The target was a bacterial monooxygenase.

Target sequence: MATLLQLHFAFNGPFGNEMAEQLRPLAETINQEPGFLWKVWTESEKNHEAGGIYLFASEETALAYLEKHTARLKNLGVEEVIAKVFDVNIPLSQINKAKLD

Starting minibinder sequence: HLSAPEVVRRFREQFPGDRQRKLRRFARRIAERSDSAELRRAARRVLRALKRAVRGRAADVRAFLRAFLRLRILQIANGRDDLLARTGRNFLQ

Computed backbone of the complex, before any changes:
């Protein structure tokens, strides 16, 4: 069942186009993660935060990625990763034209 | 966005002499041995930027941090998550 992963963490930059340039190689590898469907990269320069909203094909694949990526983020300098995993209410989300595949 | 004094202070705390030596050794190994031209170039940029950053100017420290982040991102992209801890401490706060 499609599983949504929300991540965020404290982050002092880069943001915007510089973030995209620096992190493009990471974004490209995420497309190859087991069960990965899509990601929206999120950021707030004013709040000093970054993160992502991910859709995975299953909870198992979402949790496997979360474990690996949390370790990676901590090695990159993030002190605490805030993560939540959700089921998707499919009937309601389809009314609002969400992409769930 | 850390202030200029704070960026320099954090750099000095997180990259004391022994860590700078370890990072240089590691980056030189990548520059000389990696099969990836991207990784070799990124490692060379880290070496140059670190040399400048030791003078303690905030702009040079920020340039080093950008080069260092780039190298770590390329390590991930090349399947070398296992090496991330060897190159330095957490600093992106």
């Amino acid at each position: 069942m499609a599983t949504l992963l929300q991540l965020h963490f404290a982050f002092n930059g880069p943001f915007g186009n510089e973030m995209a340039e620096q992190l493009r190689p990471l974004a490209e590898t995420i497309n190859q993660e087991p069960g990965f469907l899509w990601k929206v990269w999120t950021e707030s320069e004013k709040n000093h935060e970054a993160g992502g909203i991910y859709l995975f094909a299953s909870e198992e694949t979402a949790l496997a990625y979360l474990e690996k990526h949390t370790a990676r983020l901590k090695n990159l300098g993030v002190e605490e990763v805030i993560a939540k995993v959700f089921d998707v209410n499919i009937p309601l989300s389809q009314i609002n034209k969400a992409k769930l595949d | 966005h850390l202030s200029a004094p704070e960026v320099v202070r954090r750099f000095r705390e997180q990259f004391p002499g022994d860590r700078q030596r370890k990072l240089r050794r590691f980056a030189r190994r990548i520059a000389e041995r990696s099969d990836s031209a991207e990784l070799r170039r990124a490692a060379r940029r880290v070496l140059r930027a670190l040399k400048r950053a030791v003078r303690g100017r905030a702009a040079d420290v920020r340039a080093f941090l950008r080069a260092f982040l780039r190298l770590r991102i390329l390590q991930i992209a090349n399947g070398r998550d296992d090496l991330l801890a060897r190159t330095g401490r957490n600093f992106l706060q």

All structures and outcomes described here were predicted by computation, and none was measured experimentally.

## Variant 1

The mutations D81->N and L92->V made the binder far inferior by the score to the starting design, which remained the template. In helix 5, D81 had formed a salt bridge with target R72, while L92 had only grazed target N12. The variant could not be placed reliably on the target. Neutralizing the aspartate was a plausible cause, although the two mutations were not separated.

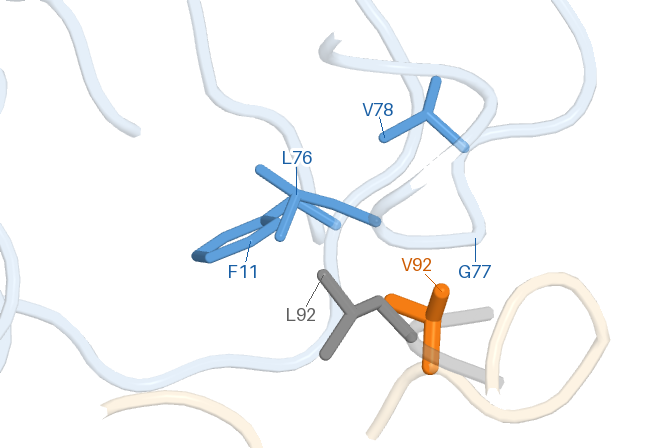
L92->V is shown near target F11, L76, G77 and V78, with the old side chain gray, the new one orange and target residues blue. Dashes in these pictures mark polar contacts in a single prediction; a bond that most other predictions lack is treated as absent in the text.

## Variant 2

Combining R12->Q, R72->M and Q75->M gave a design far superior by the score, and it became the template. In helix 4, binder R72 had hydrogen-bonded to the backbone of target N75 and rested against target L76. Methionine kept only the latter contact, the binder shifted, and its L84 also reached target L76. A nonpolar neighbor may have suited that leucine better, though binder positions 12 and 75 could have contributed without lasting target contacts.

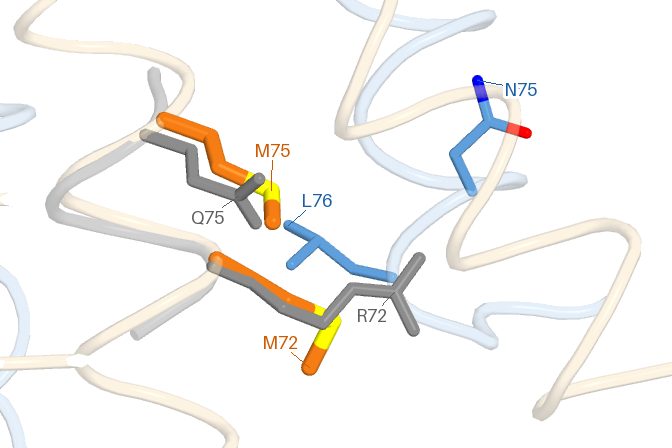
R72->M and Q75->M are shown with target N75 and L76.

## Variant 3

With R66->N, L69->H and L84->H, the design was far inferior by the score. R66 had made a backbone hydrogen bond to target Q22, L69 had lain against target P14 and Q22, and L84 against target R72, N75 and L76. No dependable binding arrangement emerged, perhaps because polar histidines replaced two packing leucines.

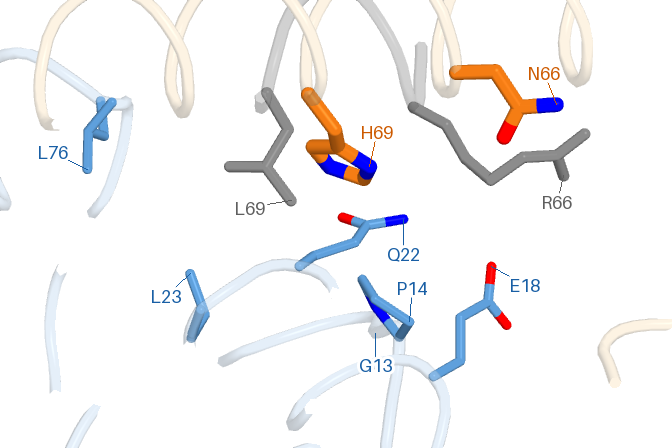
L69->H and R66->N appear beside target P14, E18, Q22, L23 and L76.

## Variant 4

By the score, R70->N, M72->I and L92->S produced a far inferior variant. R70 had hydrogen-bonded to the backbone of target E21 and Q22 and leaned on P25, whereas the shorter asparagine merely brushed Q22. Serine gave up the contacts of L92 with target L76 and G77. Since I72 still met target L76, the other two mutations seemed likelier causes.

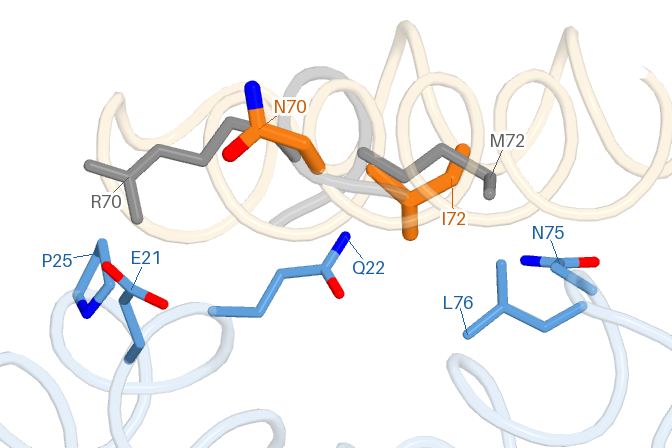
R70->N and M72->I are drawn with target E21, Q22, P25, N75 and L76.

## Variant 5

The variant carrying H1->R, A77->Y and D81->Y was far inferior by the score. H1 had scarcely reached the target, but A77 had sat against target P25 and D81 had paired with target R72. The complex became uncertain, possibly through crowding at position 77 and loss of the negative charge at 81.

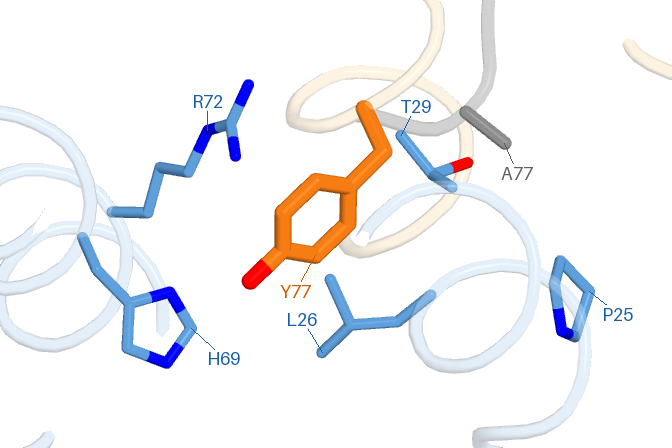
A77->Y is overlaid on the template's pose near target P25, L26 and T29.

## Variant 6

Together, R10->Q, L74->S and A77->M proved inferior by the score. Glutamine dropped a marginal contact with target N12. Methionine reached target T29 as well as P25, but serine lost the contact of L74 with P25. The unmutated R70 also lost its hydrogen bonds and packing, suggesting that the mutations had unsettled a neighboring anchor.

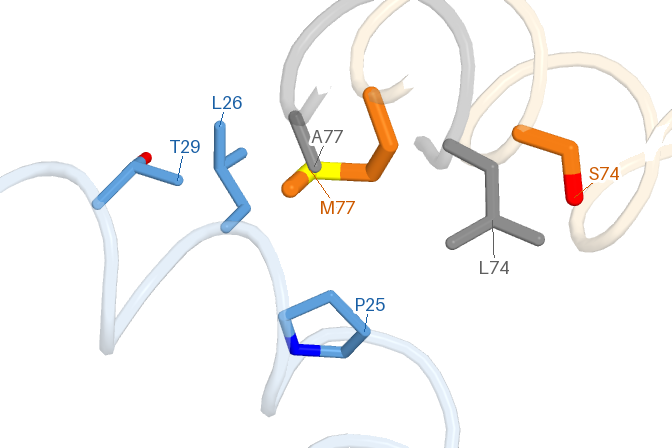
A77->M and L74->S are shown with target P25, L26 and T29.

## Variant 7

Introducing R10->A, I73->T and L92->I left the design inferior by the score. Threonine retained the contacts of I73 with target L23, P25 and L26, but probably suited this nonpolar patch less well. I92 touched the target only lightly, and A10 had no lasting contact. Although L69 gained target L23, R66 and R70 lost their hydrogen bonds to target Q22, and L84 lost target L76.

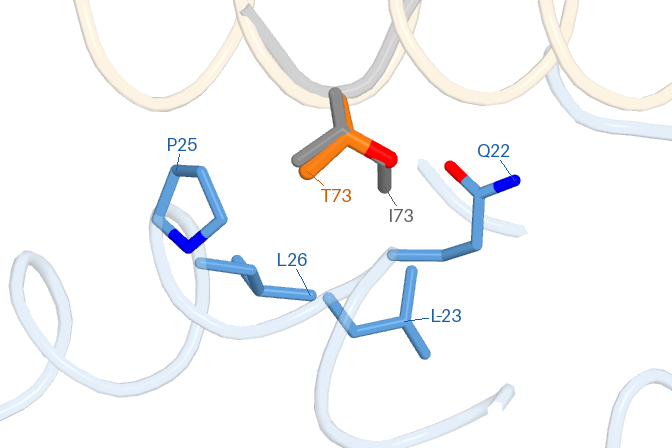
I73->T appears among target Q22, L23, P25 and L26.

## Variant 8

The pair L69->A and D81->G was far inferior by the score. Both truncated interface side chains: the leucine that had covered target P14 and Q22, and the aspartate that had paired with target R72. Either loss, or glycine's tendency to loosen a helix, could have explained why no reliable placement was found.

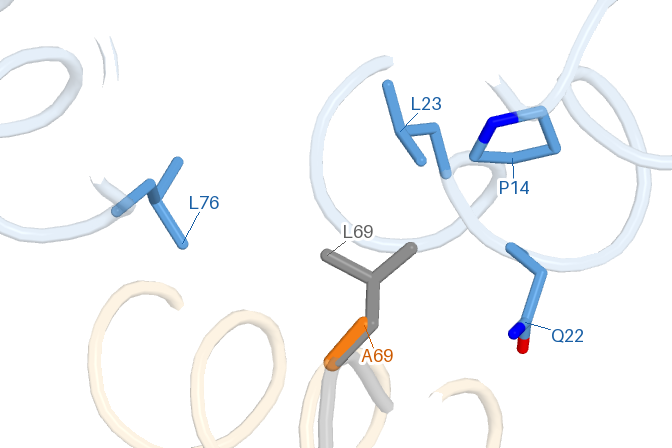
L69->A is superimposed on the template's pose beside target P14, Q22, L23 and L76.

## Variant 9

D60->G and L92->I yielded a variant superior by the score, and both entered the template. Position 60 had no persistent target contact before or after. L92 had packed against target L76 and G77, whereas isoleucine only skimmed them and N75, and binder L84 lost target L76. The contacts did not explain the gain.

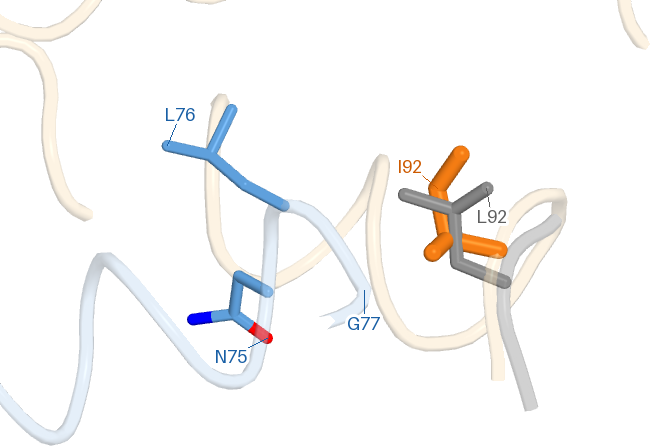
L92->I is shown with target N75, L76 and G77.

## Variant 10

Against the new template, R70->S, L74->W and A77->W were inferior by the score. Both tryptophans met target P25, and W77 extended to target E28 and T29. Binder R66 and I76 also gained packing, on target Q22 and L26 respectively. Serine, however, lost the hydrogen bond of R70 to the target E21 backbone and its contact with P25, which may have outweighed the additions.

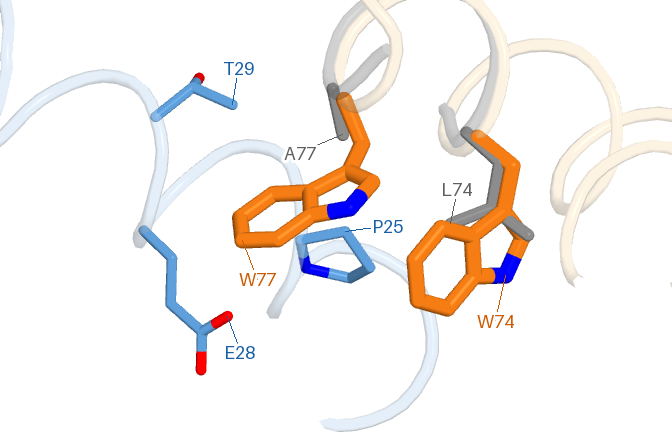
A77->W and L74->W are drawn beside target P25, E28 and T29.

## Variant 11

The mutations L69->V, A77->L and G88->L gave a far inferior design by the score. L69 had contacted target P14, A77 had contacted target P25, and G88 had just reached target N75. The variant had no trustworthy placement. Valine's shorter reach and weaker helix preference, or the bulk of the new leucines, may have spoiled the fit.

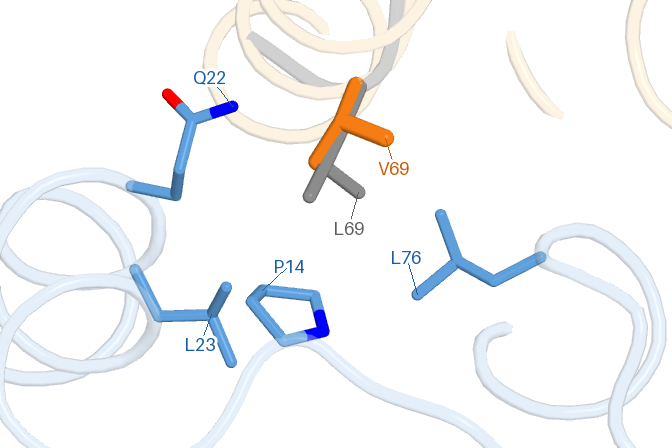
L69->V is laid onto the template's pose near target P14, Q22, L23 and L76.

## Variant 12

R66->E, R70->E and A77->I together were far inferior by the score. The arginines had made hydrogen bonds at target Q22 and E21, and A77 had adjoined target P25. No convincing complex was predicted. Glutamates would be expected to repel the nearby target E18 and E21, although the branched isoleucine could also have interfered.

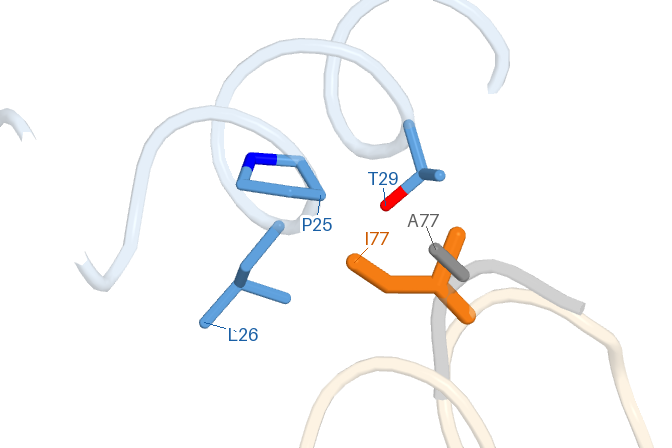
A77->I is overlaid on the template's pose with target P25, L26 and T29.

## Variant 13

By the score, the design with L69->M and L84->D was far inferior. L69 had rested on target P14, and L84 on target R72 and N75. The binder's position became uncertain, suggesting that a charge could not replace leucine's packing even near an arginine, or that the flexible methionine fitted poorly.

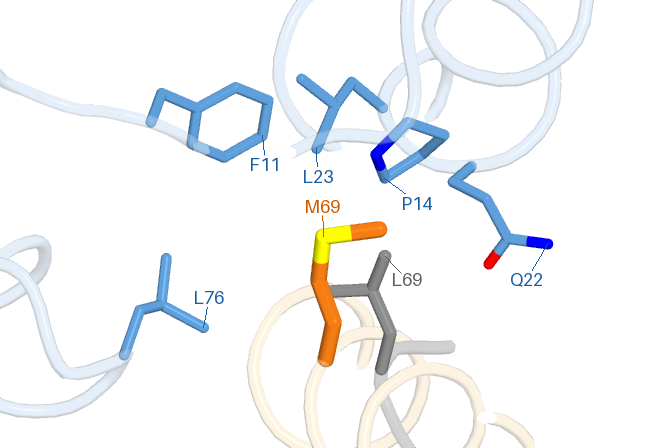
L69->M appears with target F11, P14, Q22, L23 and L76.

## Variant 14

I73->L, A77->Y and Q93->I made the binder far inferior by the score. I73 had fitted against target L23, P25 and L26, A77 against P25, and the terminal Q93 had hydrogen-bonded to target N75. Without a dependable structure, the effects of altered branching, added bulk and a missing amide could not be distinguished.

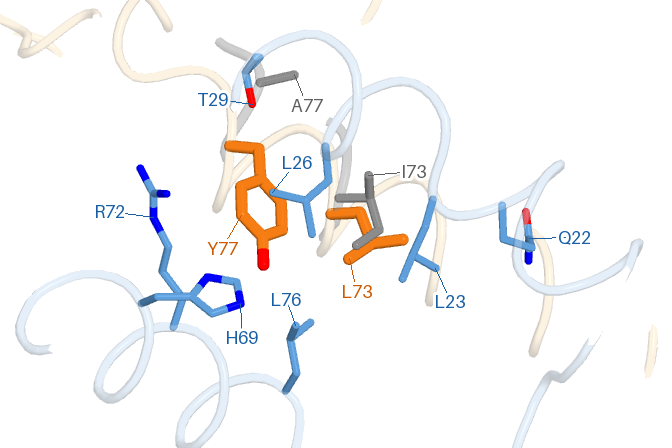
I73->L and A77->Y are superimposed on the template's pose near target Q22, L23, L26 and T29.

## Variant 15

The combination of I76->Q, D81->W and G88->L was far inferior by the score. Binder I76 and D81 had both engaged target R72, through packing and a salt bridge, while G88 had brushed target N75. The variant could not be positioned reliably, plausibly because two partners of that arginine changed at once.

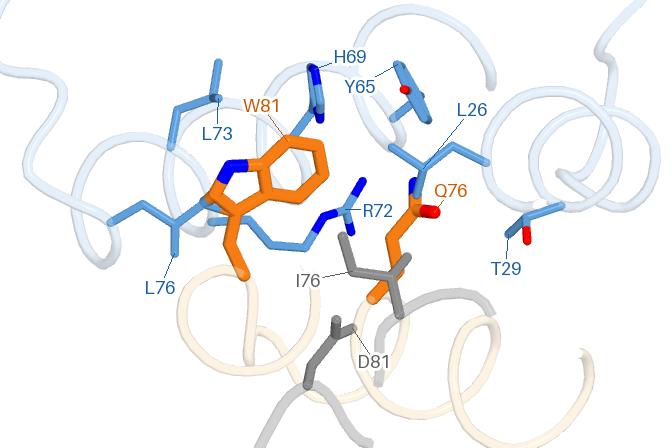
I76->Q and D81->W are shown with target L26, T29, Y65, H69 and R72.

## Variant 16

With A27->L, L69->F and T87->V, the design was superior by the score and became the template. L69 had contacted only target P14, whereas phenylalanine spanned target P14, Q22, L23 and L76. The broad ring probably filled this largely nonpolar site more completely. Positions 27 and 87 made no lasting target contact, though they may have influenced the binder's fold.

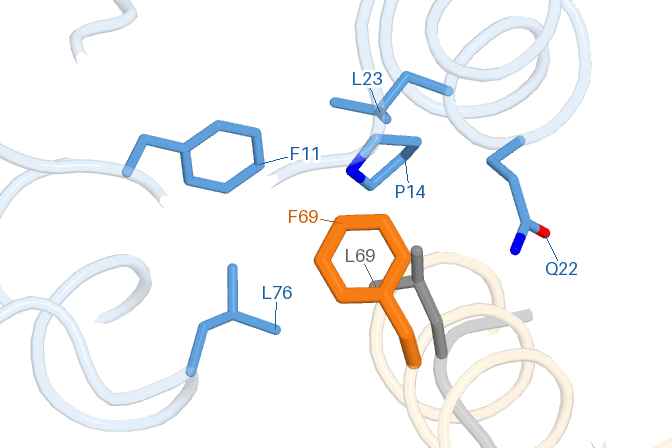
L69->F is drawn among target F11, P14, Q22, L23 and L76.

## Variant 17

H1->Y, A77->S and G88->N resulted in a far inferior variant by the score. Two faint contacts became fuller: tyrosine packed against and hydrogen-bonded to target H48, and asparagine lay against target N75. Serine still met target P25, but F69 lost target L76. That loss, or a hydroxyl beside the nonpolar proline, may have offset the gains.

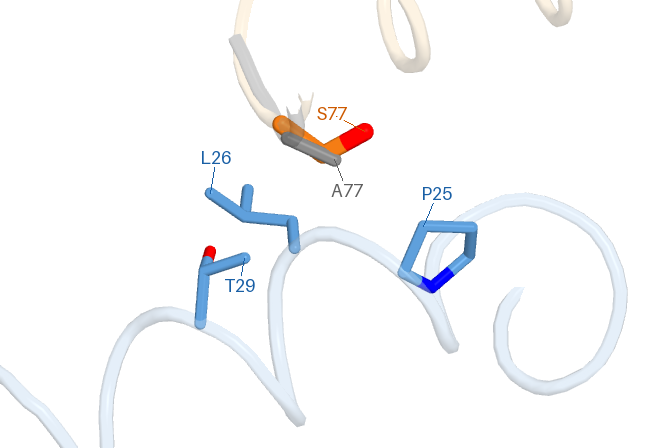
A77->S appears beside target P25, L26 and T29.

## Variant 18

The variant bearing H1->Y, R70->H and I76->D was far inferior by the score. Position 1 still only grazed target H48. D76 added a salt bridge to target R72, but D81 lost its own bridge and packing, so one pairing simply replaced another. Histidine lost the hydrogen bonds of R70 to target E21 and Q22, and R66 lost its bond to Q22, probably loosening that end of the interface.

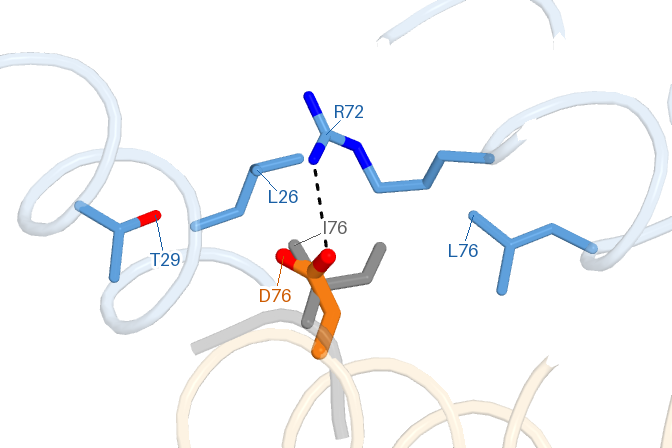
I76->D is shown with target L26, T29, R72 and L76.

## The resulting design

Variant 16 was the best overall, far superior by the score to the starting design and with a confidently predicted interface. It carried R12->Q, A27->L, D60->G, L69->F, R72->M, Q75->M, T87->V and L92->I.

Final sequence: HLSAPEVVRRFQEQFPGDRQRKLRRFLRRIAERSDSAELRRAARRVLRALKRAVRGRAAGVRAFLRAFFRLMILMIANGRDDLLARVGRNFIQ

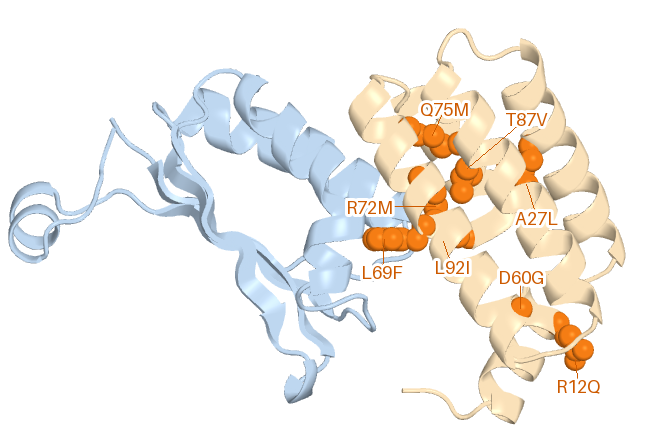
The final complex is shown with the target pale blue, the binder pale orange and side chains that differ from the start as orange spheres.

Because every variant combined mutations, preferences at single positions remained inferences. The predictions favored a nonpolar face on binder helix 4: an aromatic F69 across target P14, Q22, L23 and L76, M72 against target L76, I73 against target L23, and L74 and a small A77 against target P25.

They also favored charged anchors on either side. Binder R66 formed a salt bridge with target E18, and the long R70 hydrogen-bonded to the backbone of target E21 and Q22. In helix 5, the acidic D81 paired with target R72, against which the nonpolar I76 and L84 also packed.

The predictions disfavored designs that shortened R70 or reversed its charge, removed the acid at 81, replaced A77, enlarged G88, or put polar residues at binder positions 69, 73, 74, 76 or 84. Extra contacts at the rim did not compensate when these central interactions were lost.